The target is a bacterial RNase H type-1 domain, from the enzyme family that cuts the RNA strand of RNA-DNA hybrids. The binder is a 65-residue minibinder that meets it with two helices.

Target sequence: MKLKIYSDGGARGNPGPAGIGVAIYDEKNKLIDQVSKYIGETTNNQAEYQAIICGLETCNKLGATEVTCFLDSELVVRQINGDYKVKDPGLAKQFMKVWNLRHKFSKSEFKHIVREKNKVADKLANDAMDKAC

Starting binder sequence: SQEEQLDVIYDLPDKIQPLERRLWAVEESPDADSPAGRAEIRRLKRQIRRLQRELSVPMARFMNQ

Here is the predicted structure of the unmutated complex.
């Protein structure tokens, strides 16, 4: 089973109150699952990582064997794909969680998309922060 | 130090990721079903698994701190 993950994480302040949004679609673009979750106070980059980790965990529980992940953070995509090293130990732990989750799938791809193509995940993250604040 | 731990645990991912990209390229090629293609796929999978096992202990140690 192949699934598509759209994730977004953000904070109001950096650090500040943070939320994650995840939208999971099948190959025919049918919405399979979604997550809108307040994650407490943290940084934007921590929120981005927690969002994609949540998406990967959800797809693993759904029995996906292949995933394509779409994020609007170019930095996080480049870090996951090995183009940049993550020097901050806190972010490095999030990177390593992604690394470990990748191996539960026979194939995982991570792609940068523009914010305008990530509106559902963005709304889910903002809704979580709105509800908690 | 944690910087030294990061250097250790990045060494094996830096070796594994190019092998994964090569594996996926071979799997998607017209030659994937040839005897040579199948042999290359098996070889790459074995290398990846070996390196993943080598990484597992230092990675677990870093994650538990």
């Amino acid at each position: 089973m192949k699934l598509k993950i759209y994730s977004d994480g953000g904070a109001r302040g950096n650090p500040g109150p943070a939320g994650i949004g995840v939208a999971i679609y099948d190959e025919k673009n049918k919405l399979i699952d979604q997550v809108s979750k307040y994650i407490g106070e943290t940084t934007n980059n921590q929120a981005e990582y927690q969002a994609i980790i949540c998406g990967l965990e959800t797809c693993n529980k759904l029995g996906a064997t292949e995933v394509t992940c779409f994020l609007d953070s170019e930095l996080v995509v480049r870090q996951i794909n090995g183009d940049y090293k993550v020097k901050d130990p806190g972010l490095a732990k999030q990177f390593m969680k992604v690394w470990n989750l990748r191996h539960k799938f026979s194939k995982s791809e991570f792609k940068h998309i523009v914010r305008e193509k990530n509106k559902v995940a963005d709304k889910l993250a903002n809704d979580a922060m709105d509800k908690a604040c | 130090s944690q910087e030294e731990q990061l250097d250790v645990i990045y060494d094996l991912p830096d070796k594994i990721q190019p092998l994964e990209r090569r594996l996926w390229a071979v799997e998607e090629s017209p030659d994937a079903d040839s005897p040579a293609g199948r042999a290359e796929i098996r070889r790459l999978k074995r290398q990846i698994r070996r390196l993943q096992r080598e990484l597992s202990v230092p990675m677990a140690r870093f994650m538990n701190q």

The site is mostly helical. Along the target's surface run Pro89, Ala92, Phe95, Met96 and Trp99, a greasy strip with an aromatic ring at its far end. Around it lie positive charges: Lys85 and Lys87 in a loop, Lys93, Lys97 and Arg102 in helices, and Lys107 in a strand. So there are two things to satisfy: a hydrophobic surface and a rim of positive charge.

The starting binder addresses both. Its first helix sets Ile9, Tyr10, Pro13 and Ile16 against the strip, with Asp14, Glu20 and Glu28 facing positive residues. Its second helix adds Met59, Phe62 and Met63. Structures and binding changes alike are computer predictions here, and no experiment has confirmed them.

## Met63 to glutamate

Q: Met63 sits near the end of the binder's second helix. What happens to the working design with M63E?

A: The variant is predicted to bind far more weakly, so Met63 stays. In the working design, Met63 lies against target Lys93, Met96 and Lys97. The variant yields no reliable placement, so its new contacts can't be read. Glutamate could in principle attract the lysines, but it probably gives up too much hydrophobic contact with Met96.

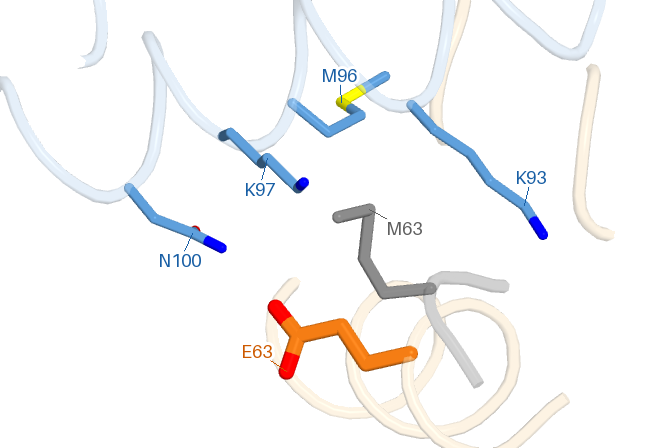
M63E laid onto the earlier design's pose, with the old side chain gray, the new one orange and target Lys93, Met96, Lys97 and Asn100 blue. These views use one predicted model apiece and draw its polar contacts as dashes; the description keeps to bonds found in a majority of the models.

## Three changes along helix 1

Q: Now take I9L, I16L and E20P together, all in the first helix. Does the surface accept them?

A: Computed binding goes down by a large margin, and none of the three is kept. Before the change, Ile9 touches target Met96, Ile16 touches Trp99, and Glu20 forms a salt bridge with Arg102. The variant's pose is too uncertain to show what replaces these. Proline has no charge to offer Arg102, which may contribute, but the mutations can't be separated.

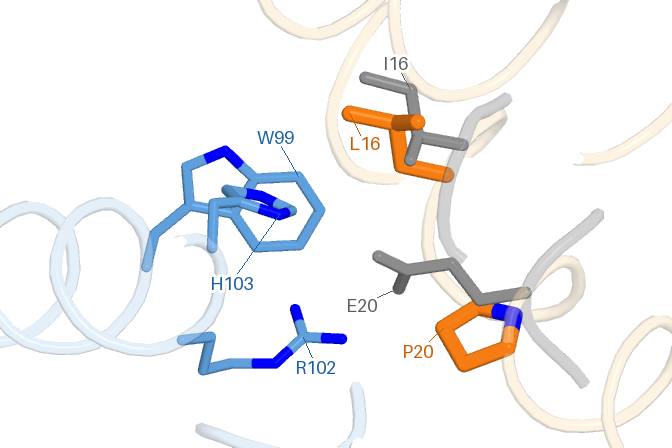
E20P and I16L laid onto the earlier design's pose, near target Trp99, Arg102 and His103.

## Leu6, Gln52 and Met63

Q: What if L6I is joined by Q52M and M63L, across both helices?

A: A large predicted loss follows, and the working design is unchanged. Leu6 had rested on target Lys87 and Ala92, Gln52 had hydrogen-bonded to His103, and Met63 had covered Lys93, Met96 and Lys97. No trustworthy pose emerges for the variant. One plausible factor is that methionine is a poor substitute for glutamine's polar group beside His103, though the trio hides each share.

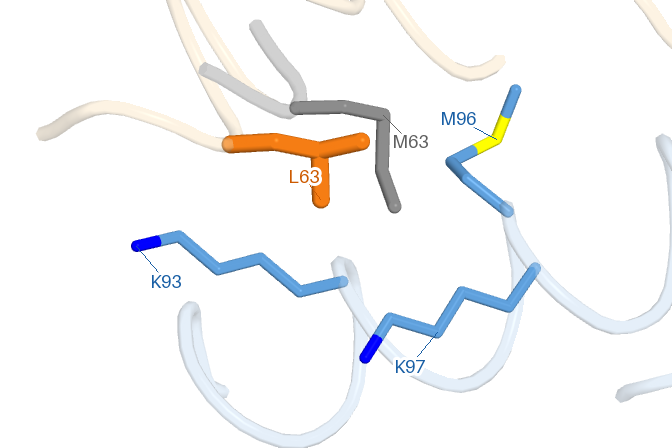
M63L beside target Lys93, Met96 and Lys97.

## Ile16 to methionine

Q: I16M swaps one hydrophobic side chain for another on helix 1. Is that a safe trade?

A: It is not, by this prediction: the variant is expected to bind far more weakly, and Ile16 remains. Ile16 packs against target Trp99, and the variant has no dependable pose to compare. Polarity hardly changes, so the contacts alone don't explain so large a drop; the different shape of methionine may matter.

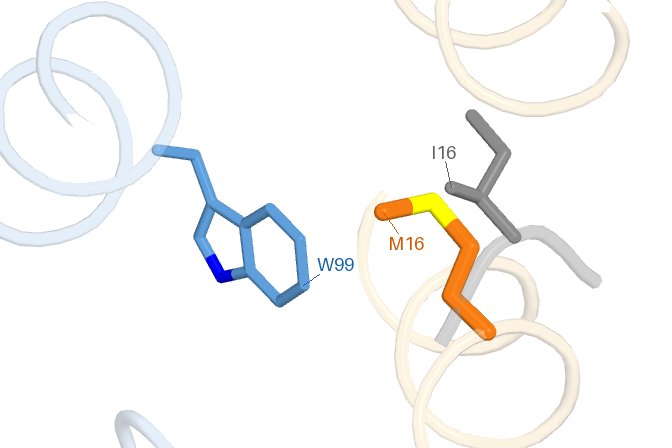
I16M beside target Trp99.

## Leu6, Tyr10 and Gln17

Q: Consider L6I, Y10F and Q17S, spread along the first helix. Y10F removes only a hydroxyl. How does the set fare?

A: It is predicted to weaken binding, plainly though less drastically than the variants so far, and it is set aside. Tyr10 had packed on target Lys85, Val86, Phe95 and Met96 and hydrogen-bonded to Val86's backbone. Gln17 had bonded to Ile80's backbone and touched Trp99, while Leu6 met Lys87 and Ala92. The new pose is unclear. Phenylalanine can't make tyrosine's side-chain hydrogen bond, a possible part of the loss, but three mutations share it.

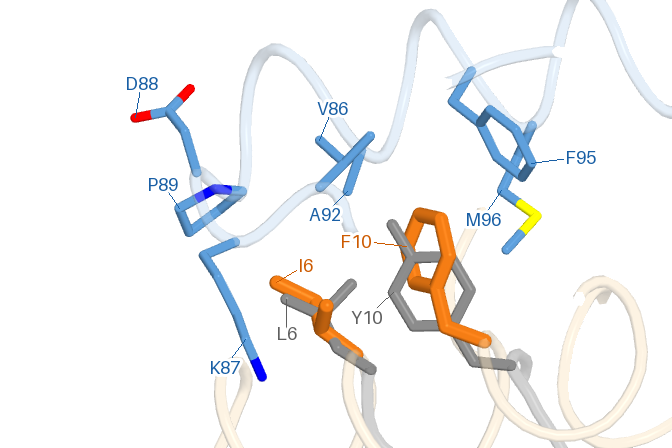
Y10F and L6I near target Val86, Lys87, Asp88, Pro89, Ala92, Phe95 and Met96.

## Trp24, Glu28 and Phe62

Q: What do W24G and E28F on helix 1, with F62W on helix 2, do together?

A: Computed binding drops steeply, and all three original residues are retained. Trp24 had packed on target Lys107, Glu28 had formed a salt bridge with that same lysine, and Phe62 had covered Ala92, Lys93 and Met96. The variant can't be placed with confidence. Losing both the tryptophan and the negative charge near Lys107 probably hurts, while the effect of the larger ring at 62 remains unknown.

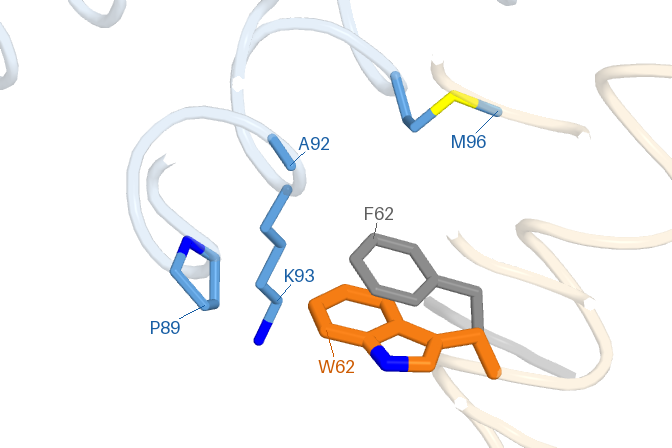
F62W near target Pro89, Ala92, Lys93 and Met96.

## Tyr10, Glu20 and Met59

Q: Next come Y10A, E20D and M59Q: a ring removed, an acid shortened, a greasy chain made polar. What follows?

A: The variant is predicted to bind much more weakly, so the working design still has its starting sequence. Tyr10 had covered target Lys85, Val86, Phe95 and Met96, Glu20 had paired with Arg102, and Met59 had packed on Met96 and Trp99. No firm pose shows the replacements. Alanine is far smaller than tyrosine, which likely costs contact, but the blame can't be divided.

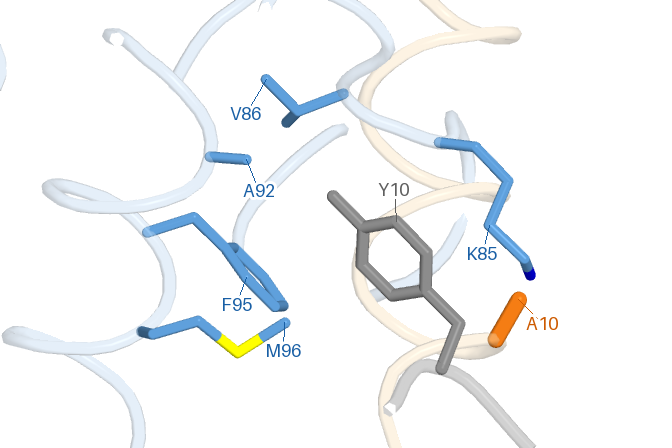
Y10A laid onto the earlier design's pose, near target Lys85, Val86, Ala92, Phe95 and Met96.

## Tyr10, Gln17 and Leu55

Q: Y10M and Q17L alter helix 1, and L55V alters helix 2. Do these three fit?

A: They bring a predicted gain, and all three are carried forward. Met10 packs on target Val86, Ala92 and Phe95, and its backbone bonds to Lys85; tyrosine's bond to Val86 is gone. Leu17 keeps Trp99 and adds Asn81, giving up the bond to Ile80. Val55 loses Leu55's contact with Trp99. Leucine's hydrophobic side chain probably suits Trp99, but the gain belongs to the set.

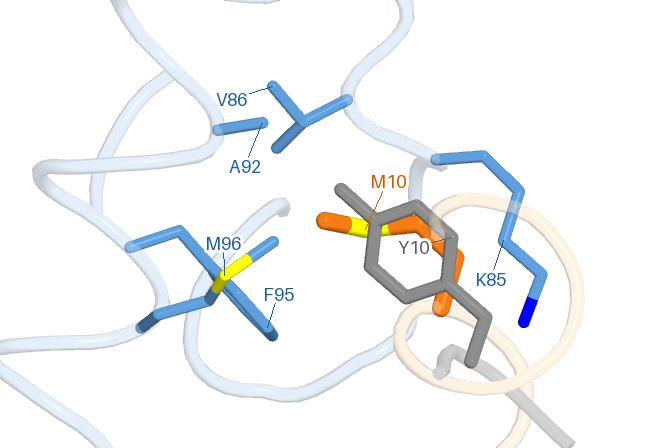
Y10M near target Lys85, Val86, Ala92, Phe95 and Met96.

## Ile9 to valine

Q: I9V trims a single carbon from helix 1. Can the interface spare it?

A: Binding is predicted to weaken, and Ile9 is kept. Valine still touches target Met96, as isoleucine does. Elsewhere, though, the binder's Met10 loses Ala92, Pro13 loses Gly82, and Phe62 loses Met96. The smaller side chain may fill the space less well.

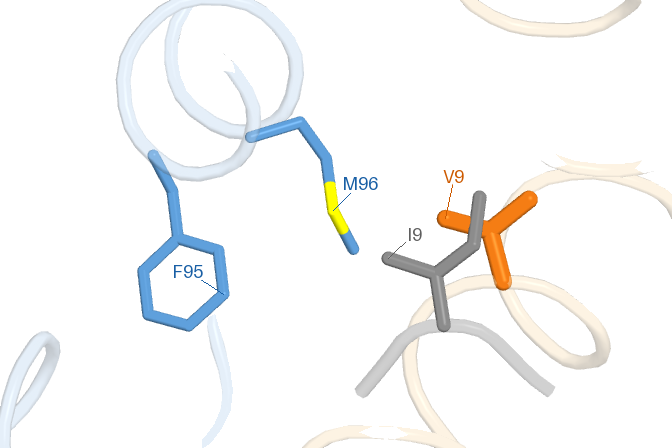
I9V beside target Phe95 and Met96.

## Met10 to tyrosine

Q: M10Y restores the original residue while Leu17 and Val55 stay. Does the binder want its tyrosine back?

A: In this setting it does not: a large predicted loss leaves Met10 in place. Met10 had packed on target Val86, Ala92 and Phe95, with a backbone bond to Lys85. The tyrosine variant has no clear pose, so the contacts can't say why. The result does suggest that methionine matters here, alongside the current neighbors.

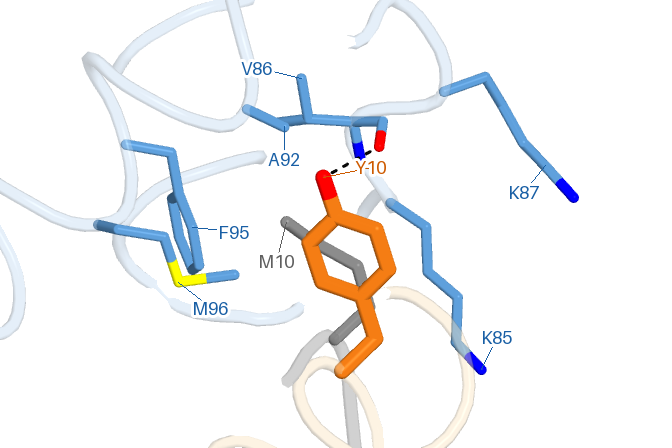
M10Y near target Lys85, Val86, Lys87, Ala92, Phe95 and Met96.

## Leu6 to isoleucine

Q: L6I was tested earlier only in company. What does it do alone?

A: Computed binding stays about level, and Leu6 is retained. Leucine touches target Lys87 in this design; isoleucine rests on Pro89 and Ala92 instead. The two are alike in size and polarity, which probably explains the small effect.

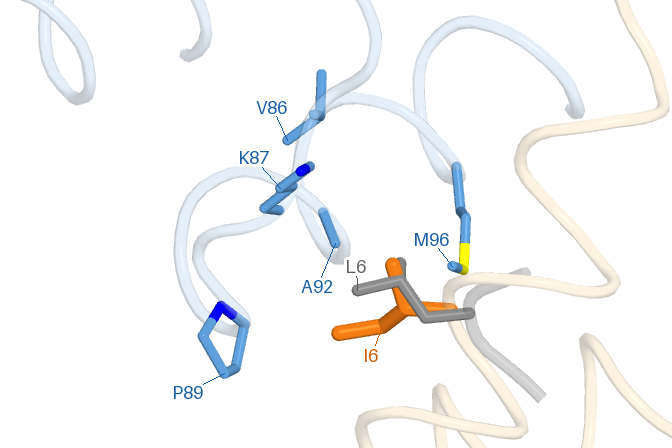
L6I near target Val86, Lys87, Pro89, Ala92 and Met96.

## Trp24, Ala25 and Leu51

Q: W24R and A25R add positive charge to helix 1, and L51M changes helix 2. Is the charge welcome?

A: The variant is predicted to bind more weakly, and nothing is kept. Trp24 had packed on target Lys107. Arg24 gains a salt bridge with Glu109 but sits close to Lys107, a like charge that probably offsets it. Positions 25 and 51 have no steady target contact before or after, and their effects aren't isolated.

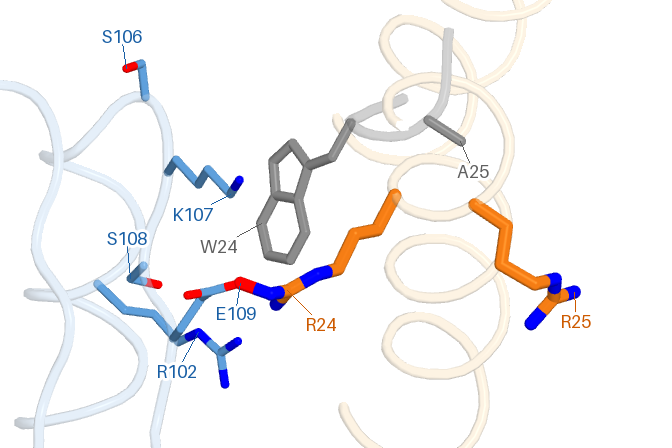
W24R and A25R near target Arg102, Ser106, Lys107, Ser108 and Glu109.

## Leu12 to asparagine

Q: L12N puts a polar side chain on helix 1 next to Trp99's surface. Can it stay there?

A: A severe predicted loss says to keep Leu12. Leucine packs on target Trp99, while the variant has no settled pose. Asparagine is polar, and likely a poor partner for that large aromatic ring.

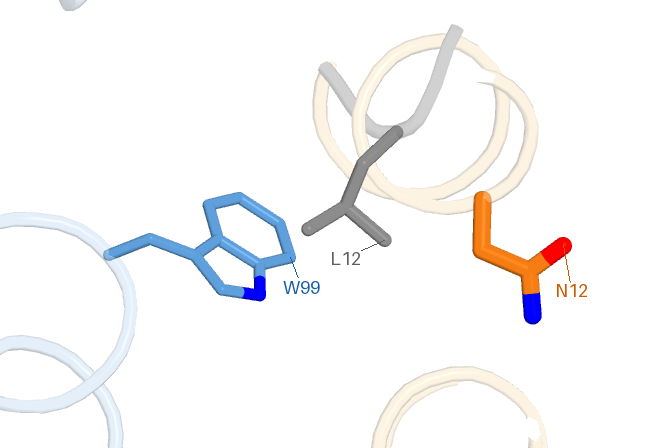
L12N beside target Trp99.

## Pro13 to alanine

Q: P13A makes a helix 1 residue smaller. Does the interface miss the proline?

A: Apparently not: the variant is predicted to bind more tightly, and Ala13 joins the working design. Pro13 had touched target Gly82, Phe95 and Trp99; Ala13 keeps only Trp99. Leu6 gains Ala92 and Glu20 gains a hydrogen bond to His103, yet Met10 loses its backbone bond to Lys85 and Leu12 loses Trp99. This mixed tally doesn't settle the cause.

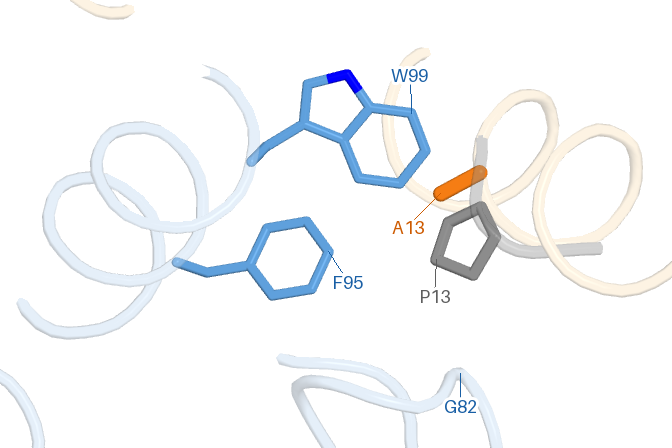
P13A near target Gly82, Phe95 and Trp99.

## Met10 to tyrosine, with Ala13

Q: M10Y returns, now with alanine at 13. Will the answer be the same?

A: This time the mutation is predicted to strengthen binding, and Tyr10 is carried forward. Both side chains pack on target Lys85, Val86 and Phe95, but tyrosine also hydrogen-bonds to Val86's backbone. That extra polar contact may help, even though Asp11 loses its salt bridge with Lys85 and Trp24 loses Ser108. The value of residue 10 evidently depends on its surroundings.

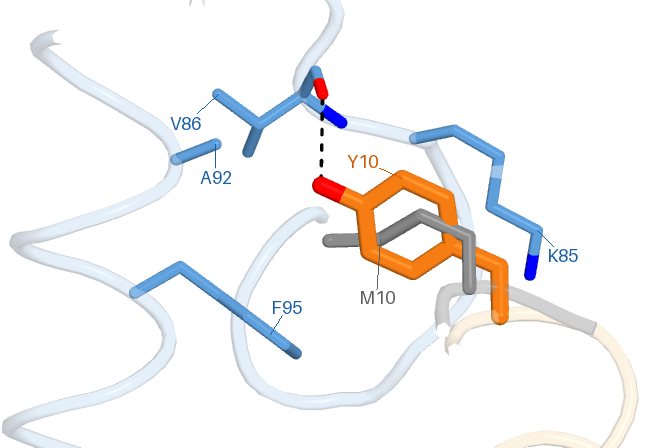
M10Y near target Lys85, Val86, Ala92 and Phe95.

## Pro18 to arginine

Q: P18R adds a charge to helix 1 at a position without target contact. Does it register?

A: Hardly: no clear change in binding is predicted, and Pro18 stays. Neither residue steadily touches the target, which fits the flat result. The model does lose Asp14's salt bridge with target Lys85 and Gln52's packing on Trp99, and the contacts don't explain why that costs so little.

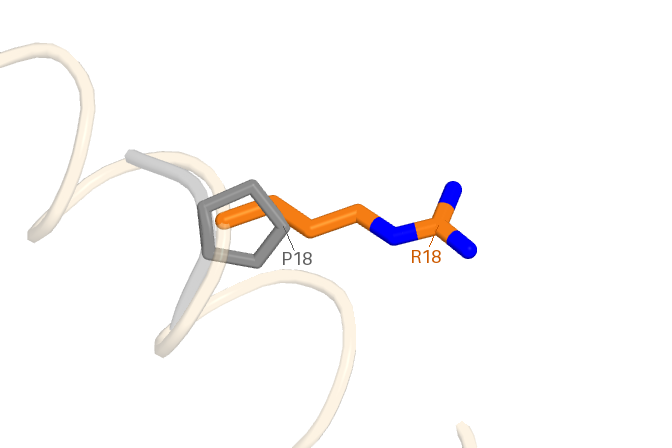
P18R, with no target residue close enough to be drawn.

## Tyr10, Phe62 and Gln65

Q: Y10Q on helix 1 comes with F62A on helix 2 and Q65N at the chain's end. Which contacts survive?

A: The variant is predicted to bind far more weakly and is dropped. Gln10 retains tyrosine's listed contacts with target Lys85, Val86 and Phe95. Ala62, however, loses phenylalanine's entire patch of Pro89, Ala92, Lys93 and Met96, and Asn65 loses the backbone bond to Lys93. The small alanine is a likely contributor, though not an isolated one.

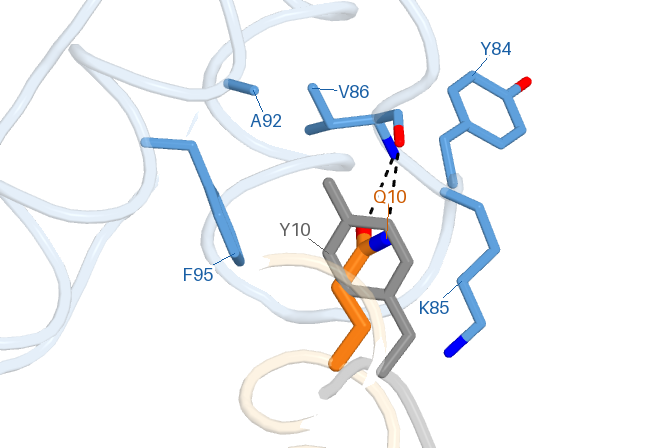
Y10Q near target Tyr84, Lys85, Val86, Ala92 and Phe95.

## Leu6, Leu17 and Glu28

Q: Last, L6M, L17A and E28K alter three contact positions on helix 1. Can they hold?

A: Computed binding falls sharply, and the working design stands. Met6 keeps target Ala92 and adds Lys87, but Ala17 loses Trp99, and Lys28 replaces a salt bridge to Lys107 with a like charge. That reversal probably hurts, as may the smaller residue at 17; the test doesn't separate them.

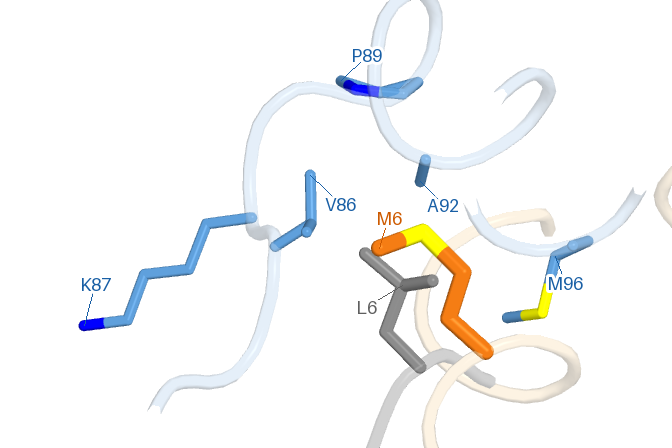
L6M near target Val86, Lys87, Pro89, Ala92 and Met96.

## The final design

The best design is therefore the one with Tyr10 and Ala13 together. It differs from the start by P13A, Q17L and L55V, and is predicted to bind far more tightly than the start.

Final binder sequence: SQEEQLDVIYDLADKILPLERRLWAVEESPDADSPAGRAEIRRLKRQIRRLQREVSVPMARFMNQ

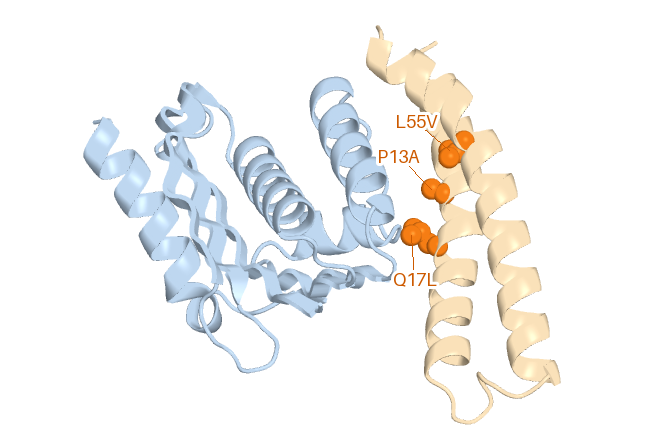
The whole final complex, target pale blue and binder pale orange, with side chains that differ from the start as orange spheres.

## What this target wants from a binder

The predictions favor a hydrophobic face along the strip from Pro89 to Trp99. Ile9, Leu12 and Ile16 have the clearest support, since single changes there weaken predicted binding, even mild ones at 9 and 16. Met63 should not become acidic. Position 6 is more tolerant, accepting leucine or isoleucine. Leucine at 17, and Met59 and Phe62 on helix 2, also look useful, but their evidence comes from grouped mutations.

At position 13, small alanine is favored over proline. Position 10 needs judging in context: methionine does better beside Pro13, tyrosine beside Ala13.

Around the rim, the predictions favor acids facing positive residues: Asp14 toward Lys85, Glu20 near His103 and Arg102, and Glu28 toward Lys107. Gln52 offers polar contact to His103, and Trp24 covers Lys107. Support for 20, 24, 28 and 52 is again from grouped changes, and Asp14 was never mutated. What to avoid is a polar side chain against Trp99, lost bulk along the strip, and added positive charge beside Lys107.